Single-residue variants of a nanobody against a Photobacterium EF-hand domain-containing protein

The target was an EF-hand domain-containing protein from Photobacterium.

Target sequence: MDSVDVEGIKRDVSHKVVDIFESFEEDNNRLPTMEEFRQLFNNEADQYIGPSETLRVKPGSVLHDKLQEREQKLWRAVNELEAEQRFLRSETY

Starting nanobody, numbered sequentially along the chain: ELQLVESGGGLVQAGGSLTVSCAASGRDFVIVRMGWSRQAPGKERELVAGIRRRGRTTYADTVKGRFTISRDNAKNTLYLQMNSLKPEDTAMYYCAALALDYDFRVTRYWGQGTQVTVSG

In silico complex, binder last:
Amino acid sequence: MDSVDVEGIKRDVSHKVVDIFESFEEDNNRLPTMEEFRQLFNNEADQYIGPSETLRVKPGSVLHDKLQEREQKLWRAVNELEAEQRFLRSETY
Amino acid sequence: ELQLVESGGGLVQAGGSLTVSCAASGRDFVIVRMGWSRQAPGKERELVAGIRRRGRTTYADTVKGRFTISRDNAKNTLYLQMNSLKPEDTAMYYCAALALDYDFRVTRYWGQGTQVTVSG
């Protein structure tokens, strides 16, 4: 029986997204590229998914769909964060 | 949902000082950035100062050295200390925040503003 605290995972991932984004920017004085963010995020994501889920992913499975949906949501959040960050830094609206 | 409420605006003489505050409330989000923008009559809204989650600050050139942004995490409150005020600082001052919710939506929030009037 798979009992997953979805809201807790979303909370933890949301904090990690922001931590990764801000840490990179502080260290590098620029925003990460999507590829750089993806690599950093994937290194963090293993602690939230677990190796057994990774080992069992097949196209069309419920687990595959959940992992793919989560990744797509995270990519959308990164893109939106980058766009909104430019707005907050802009001298023009 | 995040709510932002500004306070502390008022009338002050040129050369004076004033602090405006912004109380942030709500649940189920991560605040990414907070900041102050201002809008004078007949002008576009402009960014005044911003502060990141980890404390790094940015300032518009027109206020550098005179304004200081800070945050009290225990009170979840953002501050703008304004010194050496000039009549051109007269504006409605808006608190802004960029937040990520737990459904991974990035949203920008604005307060209703607090008026600062500098008479000379």

All structures and effects described here were computed rather than measured, and real binding may differ.

The first step, Val32Trp in the binder's CDR1, left predicted affinity about the same. Valine had rested against Leu81 on a target helix, while the much larger tryptophan could not be placed reliably, so the contacts did not explain the tolerance. The starting design remained the reference, the best design so far, on which each swap was made and judged.

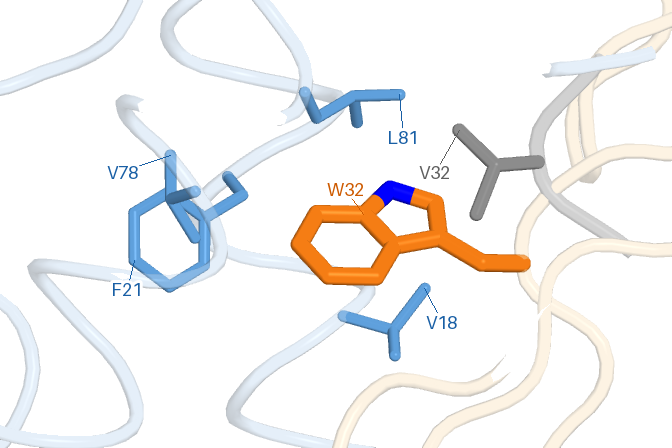
Val32Trp near target Val18, Phe21, Val78 and Leu81, with the old side chain gray, the new one orange and target residues blue. Only one of the repeated predictions is pictured each time, with dashes for its possible hydrogen bonds; the text goes by what most predictions agree on, which may be fewer bonds.

Leu98Ile, in CDR3, was predicted to strengthen binding. Leucine had touched target Leu81 and Glu84; isoleucine kept Glu84 and exchanged Leu81 for Leu88, while binder Arg33 gained a hydrogen bond to target Gln85. Branching closer to the backbone may have fitted this hydrophobic side chain better to the end of the target helix. The swap was carried forward.

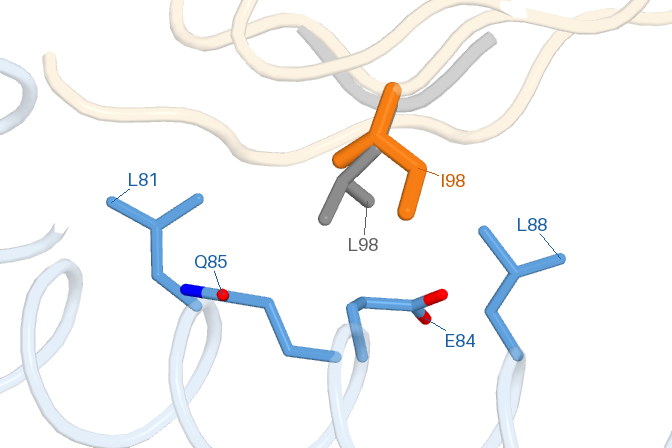
Leu98Ile with target Leu81, Glu84, Gln85 and Leu88.

Predicted affinity was lower with Tyr102Ser, also in CDR3. The tyrosine had lain against target Lys10, Arg11 and Ser14 and made a backbone hydrogen bond with Arg70. Serine's position was uncertain, but it was probably too small to cover the long lysine and arginine side chains as a ring can. The reference was unchanged.

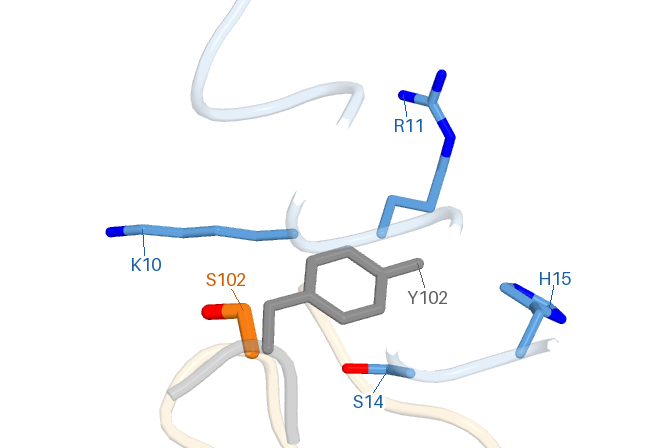
Tyr102Ser, laid onto the earlier design's pose, with target Lys10, Arg11, Ser14 and His15.

At the same position, Tyr102Gln was predicted to weaken binding and was set aside. No dependable contacts could be assigned to glutamine in place of tyrosine's packing on target Lys10, Arg11 and Ser14. Glutamine is longer than serine and can form hydrogen bonds, which suggested that reach and polarity could not replace a flat aromatic face.

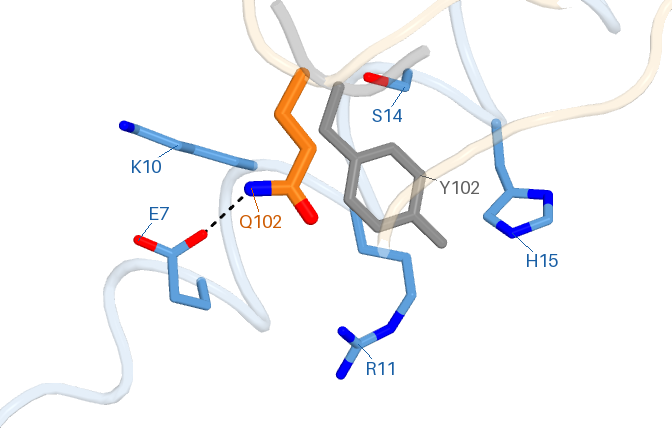
Tyr102Gln with target Glu7, Lys10, Arg11, Ser14 and His15.

The CDR3 swap Phe104Val was predicted to be harmful. Phenylalanine had spanned two stretches of the target, meeting Val13 and Ser14 on one and Arg70, Lys73 and Leu74 on the other. Valine could not be located with confidence; although hydrophobic, it probably lacked the size to reach both. Phenylalanine was retained.

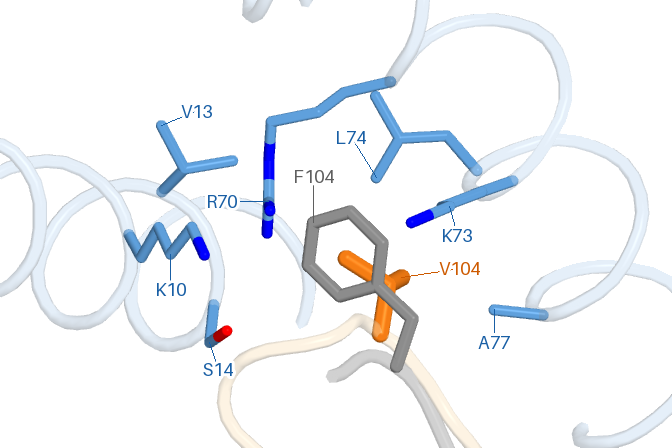
Phe104Val with target Val13, Ser14, Arg70, Lys73 and Leu74.

Arg108Thr, near the end of CDR3, was predicted to be harmless, but offered no clear gain and was not adopted. Arginine had formed a salt bridge with target Glu84 and leaned on Phe87, whereas threonine made a hydrogen bond to Glu84. Binder Trp110 picked up contact with Phe87, and binder Arg33 lost its packing against Gln85. The new interactions may have offset the lost ones.

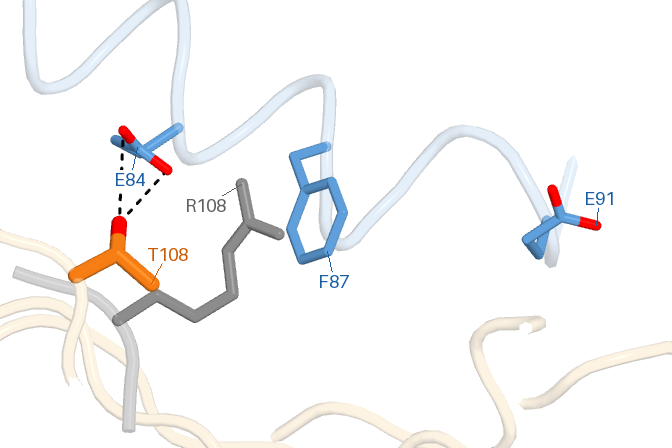
Arg108Thr with target Glu84, Phe87 and Glu91.

The next step, Tyr102Pro, lowered predicted affinity and was discarded. The aromatic ring that had covered target Lys10, Arg11 and Ser14 was gone, and the model gave no trustworthy placement for proline. Proline also restricts the backbone, but the simplest inference from serine, glutamine and proline together was that tyrosine's broad packing surface mattered.

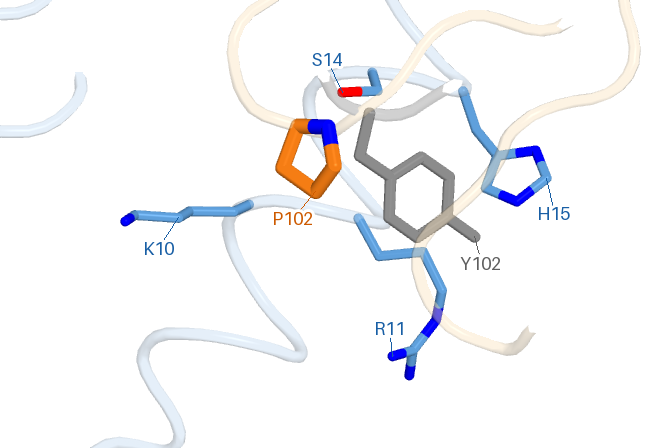
Tyr102Pro with target Lys10, Arg11, Ser14 and His15.

With Phe104Asp, binding was predicted to weaken, and the reference stood. Aspartate's contacts were unresolved. Although target Arg70 and Lys73 offered positive charge, the phenylalanine had also covered nonpolar Val13 and Leu74, which are poor partners for a carboxylate. Together with the valine result, this pointed to a need for a large packing surface.

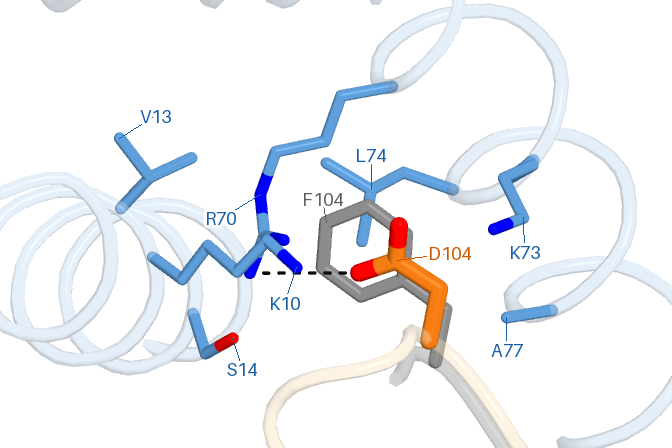
Phe104Asp with target Val13, Ser14, Arg70, Lys73 and Leu74.

Arg33Asp, a charge reversal in CDR1, was predicted to be helpful. Arginine had made a salt bridge with target Glu25 and both packed against and hydrogen-bonded to Gln85; aspartate instead lay against Leu88. Binder Arg53 gained a salt bridge with target Glu22, while binder Phe104 lost contact with Ser14 and Arg70. An acidic residue may have been better suited to a neighborhood where binder Arg52 and target Arg89 already brought positive charges close together. This variant became the reference.

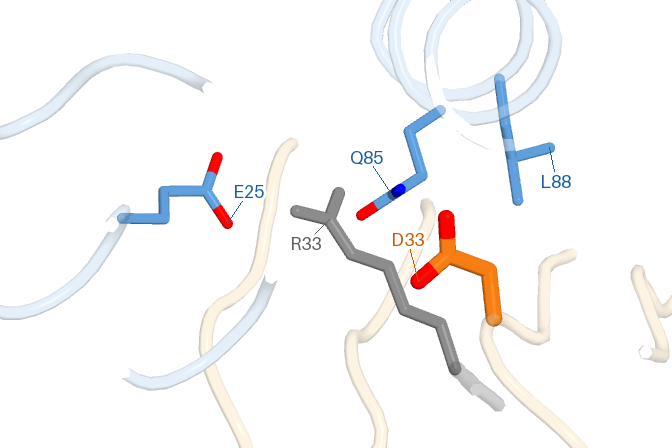
Arg33Asp with target Glu25, Gln85 and Leu88.

Predicted affinity was higher after Asp101Ser in CDR3. Aspartate had made a backbone hydrogen bond with target Ser14, which serine only grazed. Elsewhere, binder Arg56 gained a salt bridge with target Glu91, binder Thr58 met the same glutamate, and binder Ala96 reached target Leu88. Binder Val32 lost contact with Leu81, and binder Asp103 lost its salt bridge to Lys10. Serine's own contacts did not explain the gain, which may have reflected a shift in how the whole nanobody sat. The swap was carried forward.

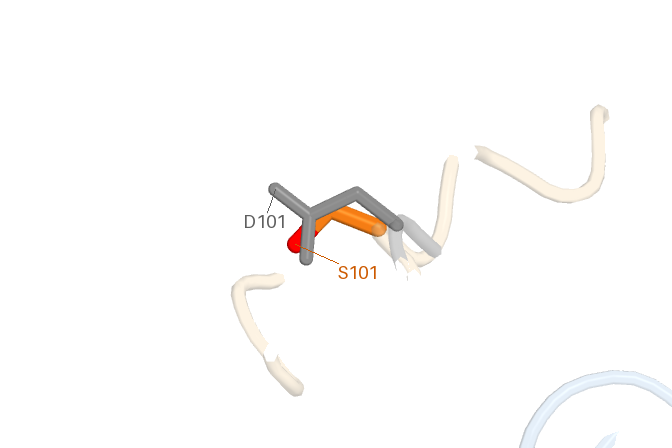
Asp101Ser, with no target residue close enough to be drawn.

Phe104Tyr made little difference to predicted binding. Tyrosine preserved the ring's contacts with target Val13, Lys73 and Leu74 and added Lys10. Binder Tyr102 gave up Lys10 for packing and a hydrogen bond with target His15, and binder Arg56 and Thr58 parted from Glu91. Set beside valine and aspartate, the result suggested that the aromatic ring was the important feature. The reference kept phenylalanine.

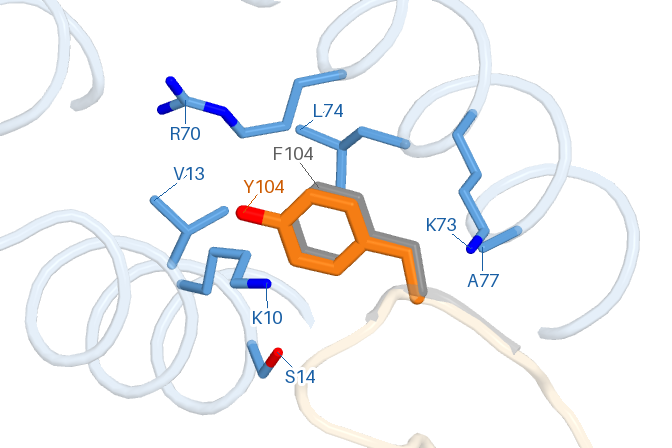
Phe104Tyr with target Lys10, Val13, Lys73 and Leu74.

In CDR2, Gly50Val was predicted to weaken binding and was not kept. Glycine had only brushed target Leu88, and valine made similarly marginal contact with Leu88 and Thr92. Binder Arg56 traded its salt bridges with target Glu25 and Glu91 for a hydrogen bond to the Glu25 backbone. Binder Leu47 replaced Thr58 against Glu91, and binder Val32 regained Leu81. The added bulk may have disturbed nearby charge pairs while supplying little packing of its own.

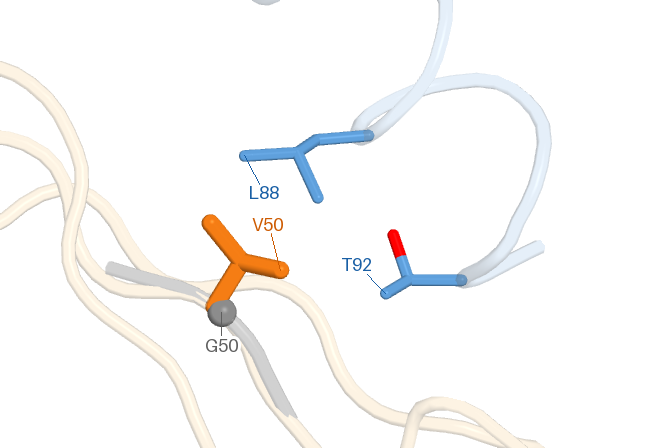
Gly50Val with target Leu88 and Thr92.

Arg108Lys gave lower predicted affinity, leaving the reference in place. Lysine kept both the salt bridge with target Glu84 and the contact with Phe87, so the local contacts did not account for the drop. Farther away, binder Arg56 and Thr58 lost target Glu91 and binder Ala96 lost Leu88, although binder Val32 met Leu81 and Arg53 gained a backbone hydrogen bond with Glu22. Positive charge alone appeared insufficient here.

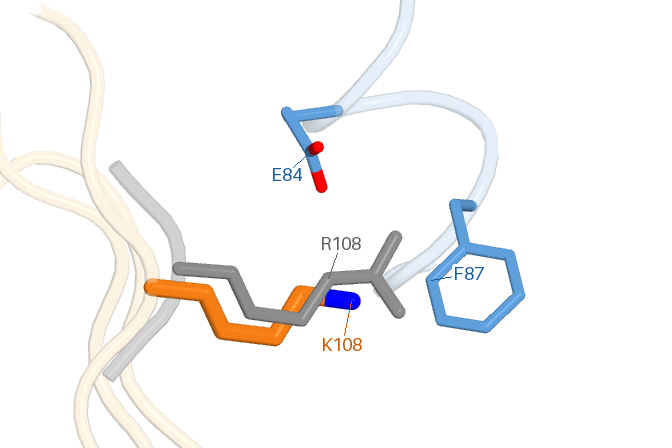
Arg108Lys with target Glu84 and Phe87.

The following swap, Arg108Tyr, was predicted to be harmful and was dropped. Tyrosine settled against target Phe87 and Leu88 but gave up the salt bridge to Glu84, and binder Arg56, Thr58 and Ala96 lost the same contacts as with lysine. Leaving Glu84 without this polar partner may have contributed, though the lysine result showed that other factors mattered too.

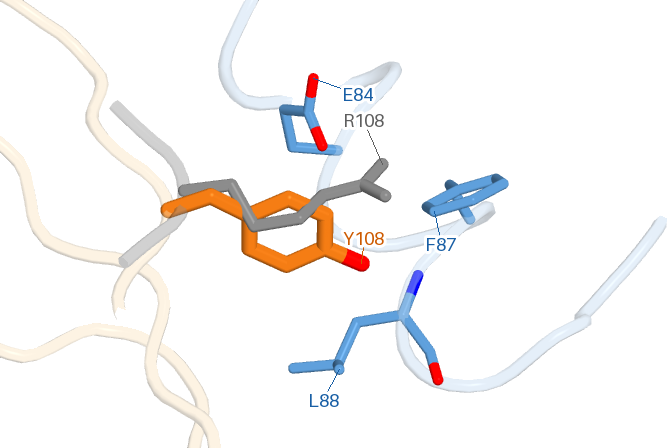
Arg108Tyr with target Glu84, Phe87 and Leu88.

Predicted affinity was far lower with Arg108Phe, and arginine stayed. The ring touched target Glu84, Phe87 and Leu88 but could offer the carboxylate neither a charge nor a hydrogen bond, a plausible source of the large penalty. The salt bridges from binder Arg53 to Glu22 and binder Arg56 to Glu91 also disappeared, as did the packing of binder Thr58 on Glu91. New contacts from binder Val32 to Leu81 and binder Ile98 to Gln85 evidently did not compensate.

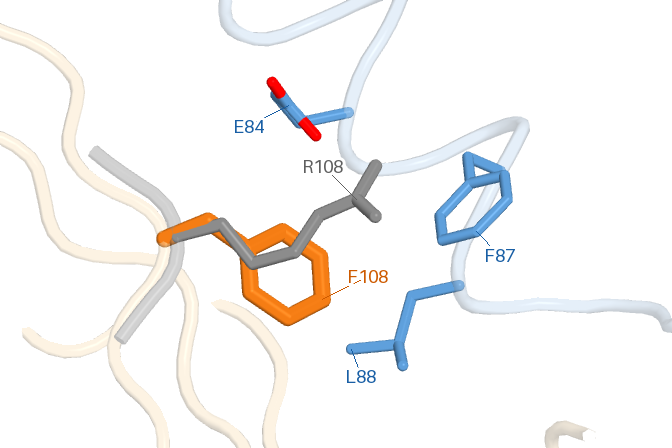
Arg108Phe with target Glu84, Phe87 and Leu88.

Leu100Ser, in CDR3, was predicted to weaken binding greatly and was rejected. Leucine had sat against Ser14 and Val17 on a target helix. The model left serine's placement uncertain, but a small polar side chain would probably have left this partly hydrophobic patch poorly covered.

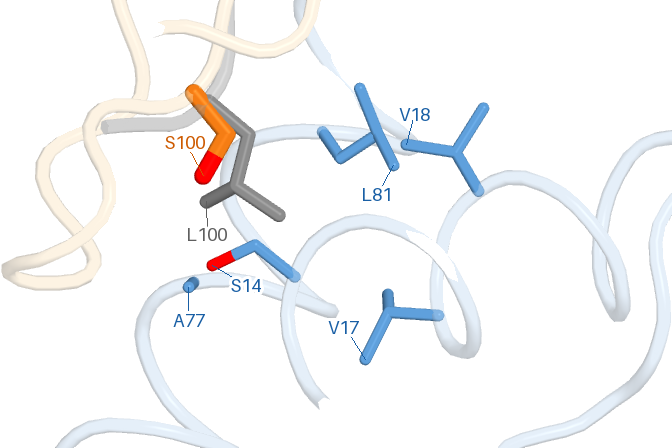
Leu100Ser with target Ser14, Val17, Val18, Ala77 and Leu81.

The best design overall combined Leu98Ile, Arg33Asp and Asp101Ser. Its predicted binding was far better than that of the starting nanobody, and its interface was modelled with moderate confidence.

Final nanobody sequence: ELQLVESGGGLVQAGGSLTVSCAASGRDFVIVDMGWSRQAPGKERELVAGIRRRGRTTYADTVKGRFTISRDNAKNTLYLQMNSLKPEDTAMYYCAAIALSYDFRVTRYWGQGTQVTVSG

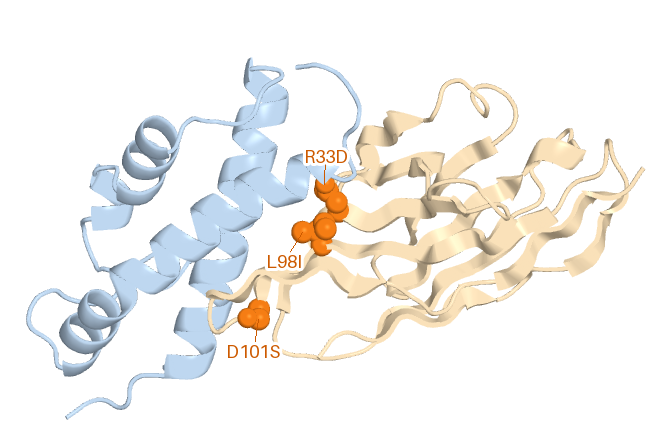
The whole final complex, with the target pale blue, the binder pale orange and the side chains changed by Arg33Asp, Leu98Ile and Asp101Ser as orange spheres.

Taken together, the predictions favored a binder whose CDR3 covered the target's helices with sizable hydrophobic and aromatic side chains. These were Leu100 against target Ser14 and Val17, Tyr102 across Lys10, Arg11 and Ser14, and phenylalanine or tyrosine at 104 against Val13, Lys73 and Leu74. Isoleucine was preferred to leucine at binder position 98, and serine to aspartate at 101. Position 108 favored arginine facing target Glu84 and Phe87, although threonine had matched it in an earlier reference.

Charge preferences were local. Binder Arg52, Arg53, Arg54 and Arg56, none of which was varied, paired with an acidic surface formed by target Asp19, Glu22, Glu25, Glu26 and Glu91. Binder position 33 instead favored aspartate, which formed a salt bridge with target Arg89 in the final model. The predictions argued against serine at binder position 100, the nonaromatic replacements tried at 102 and 104, valine in place of Gly50, and lysine, tyrosine or especially phenylalanine at 108.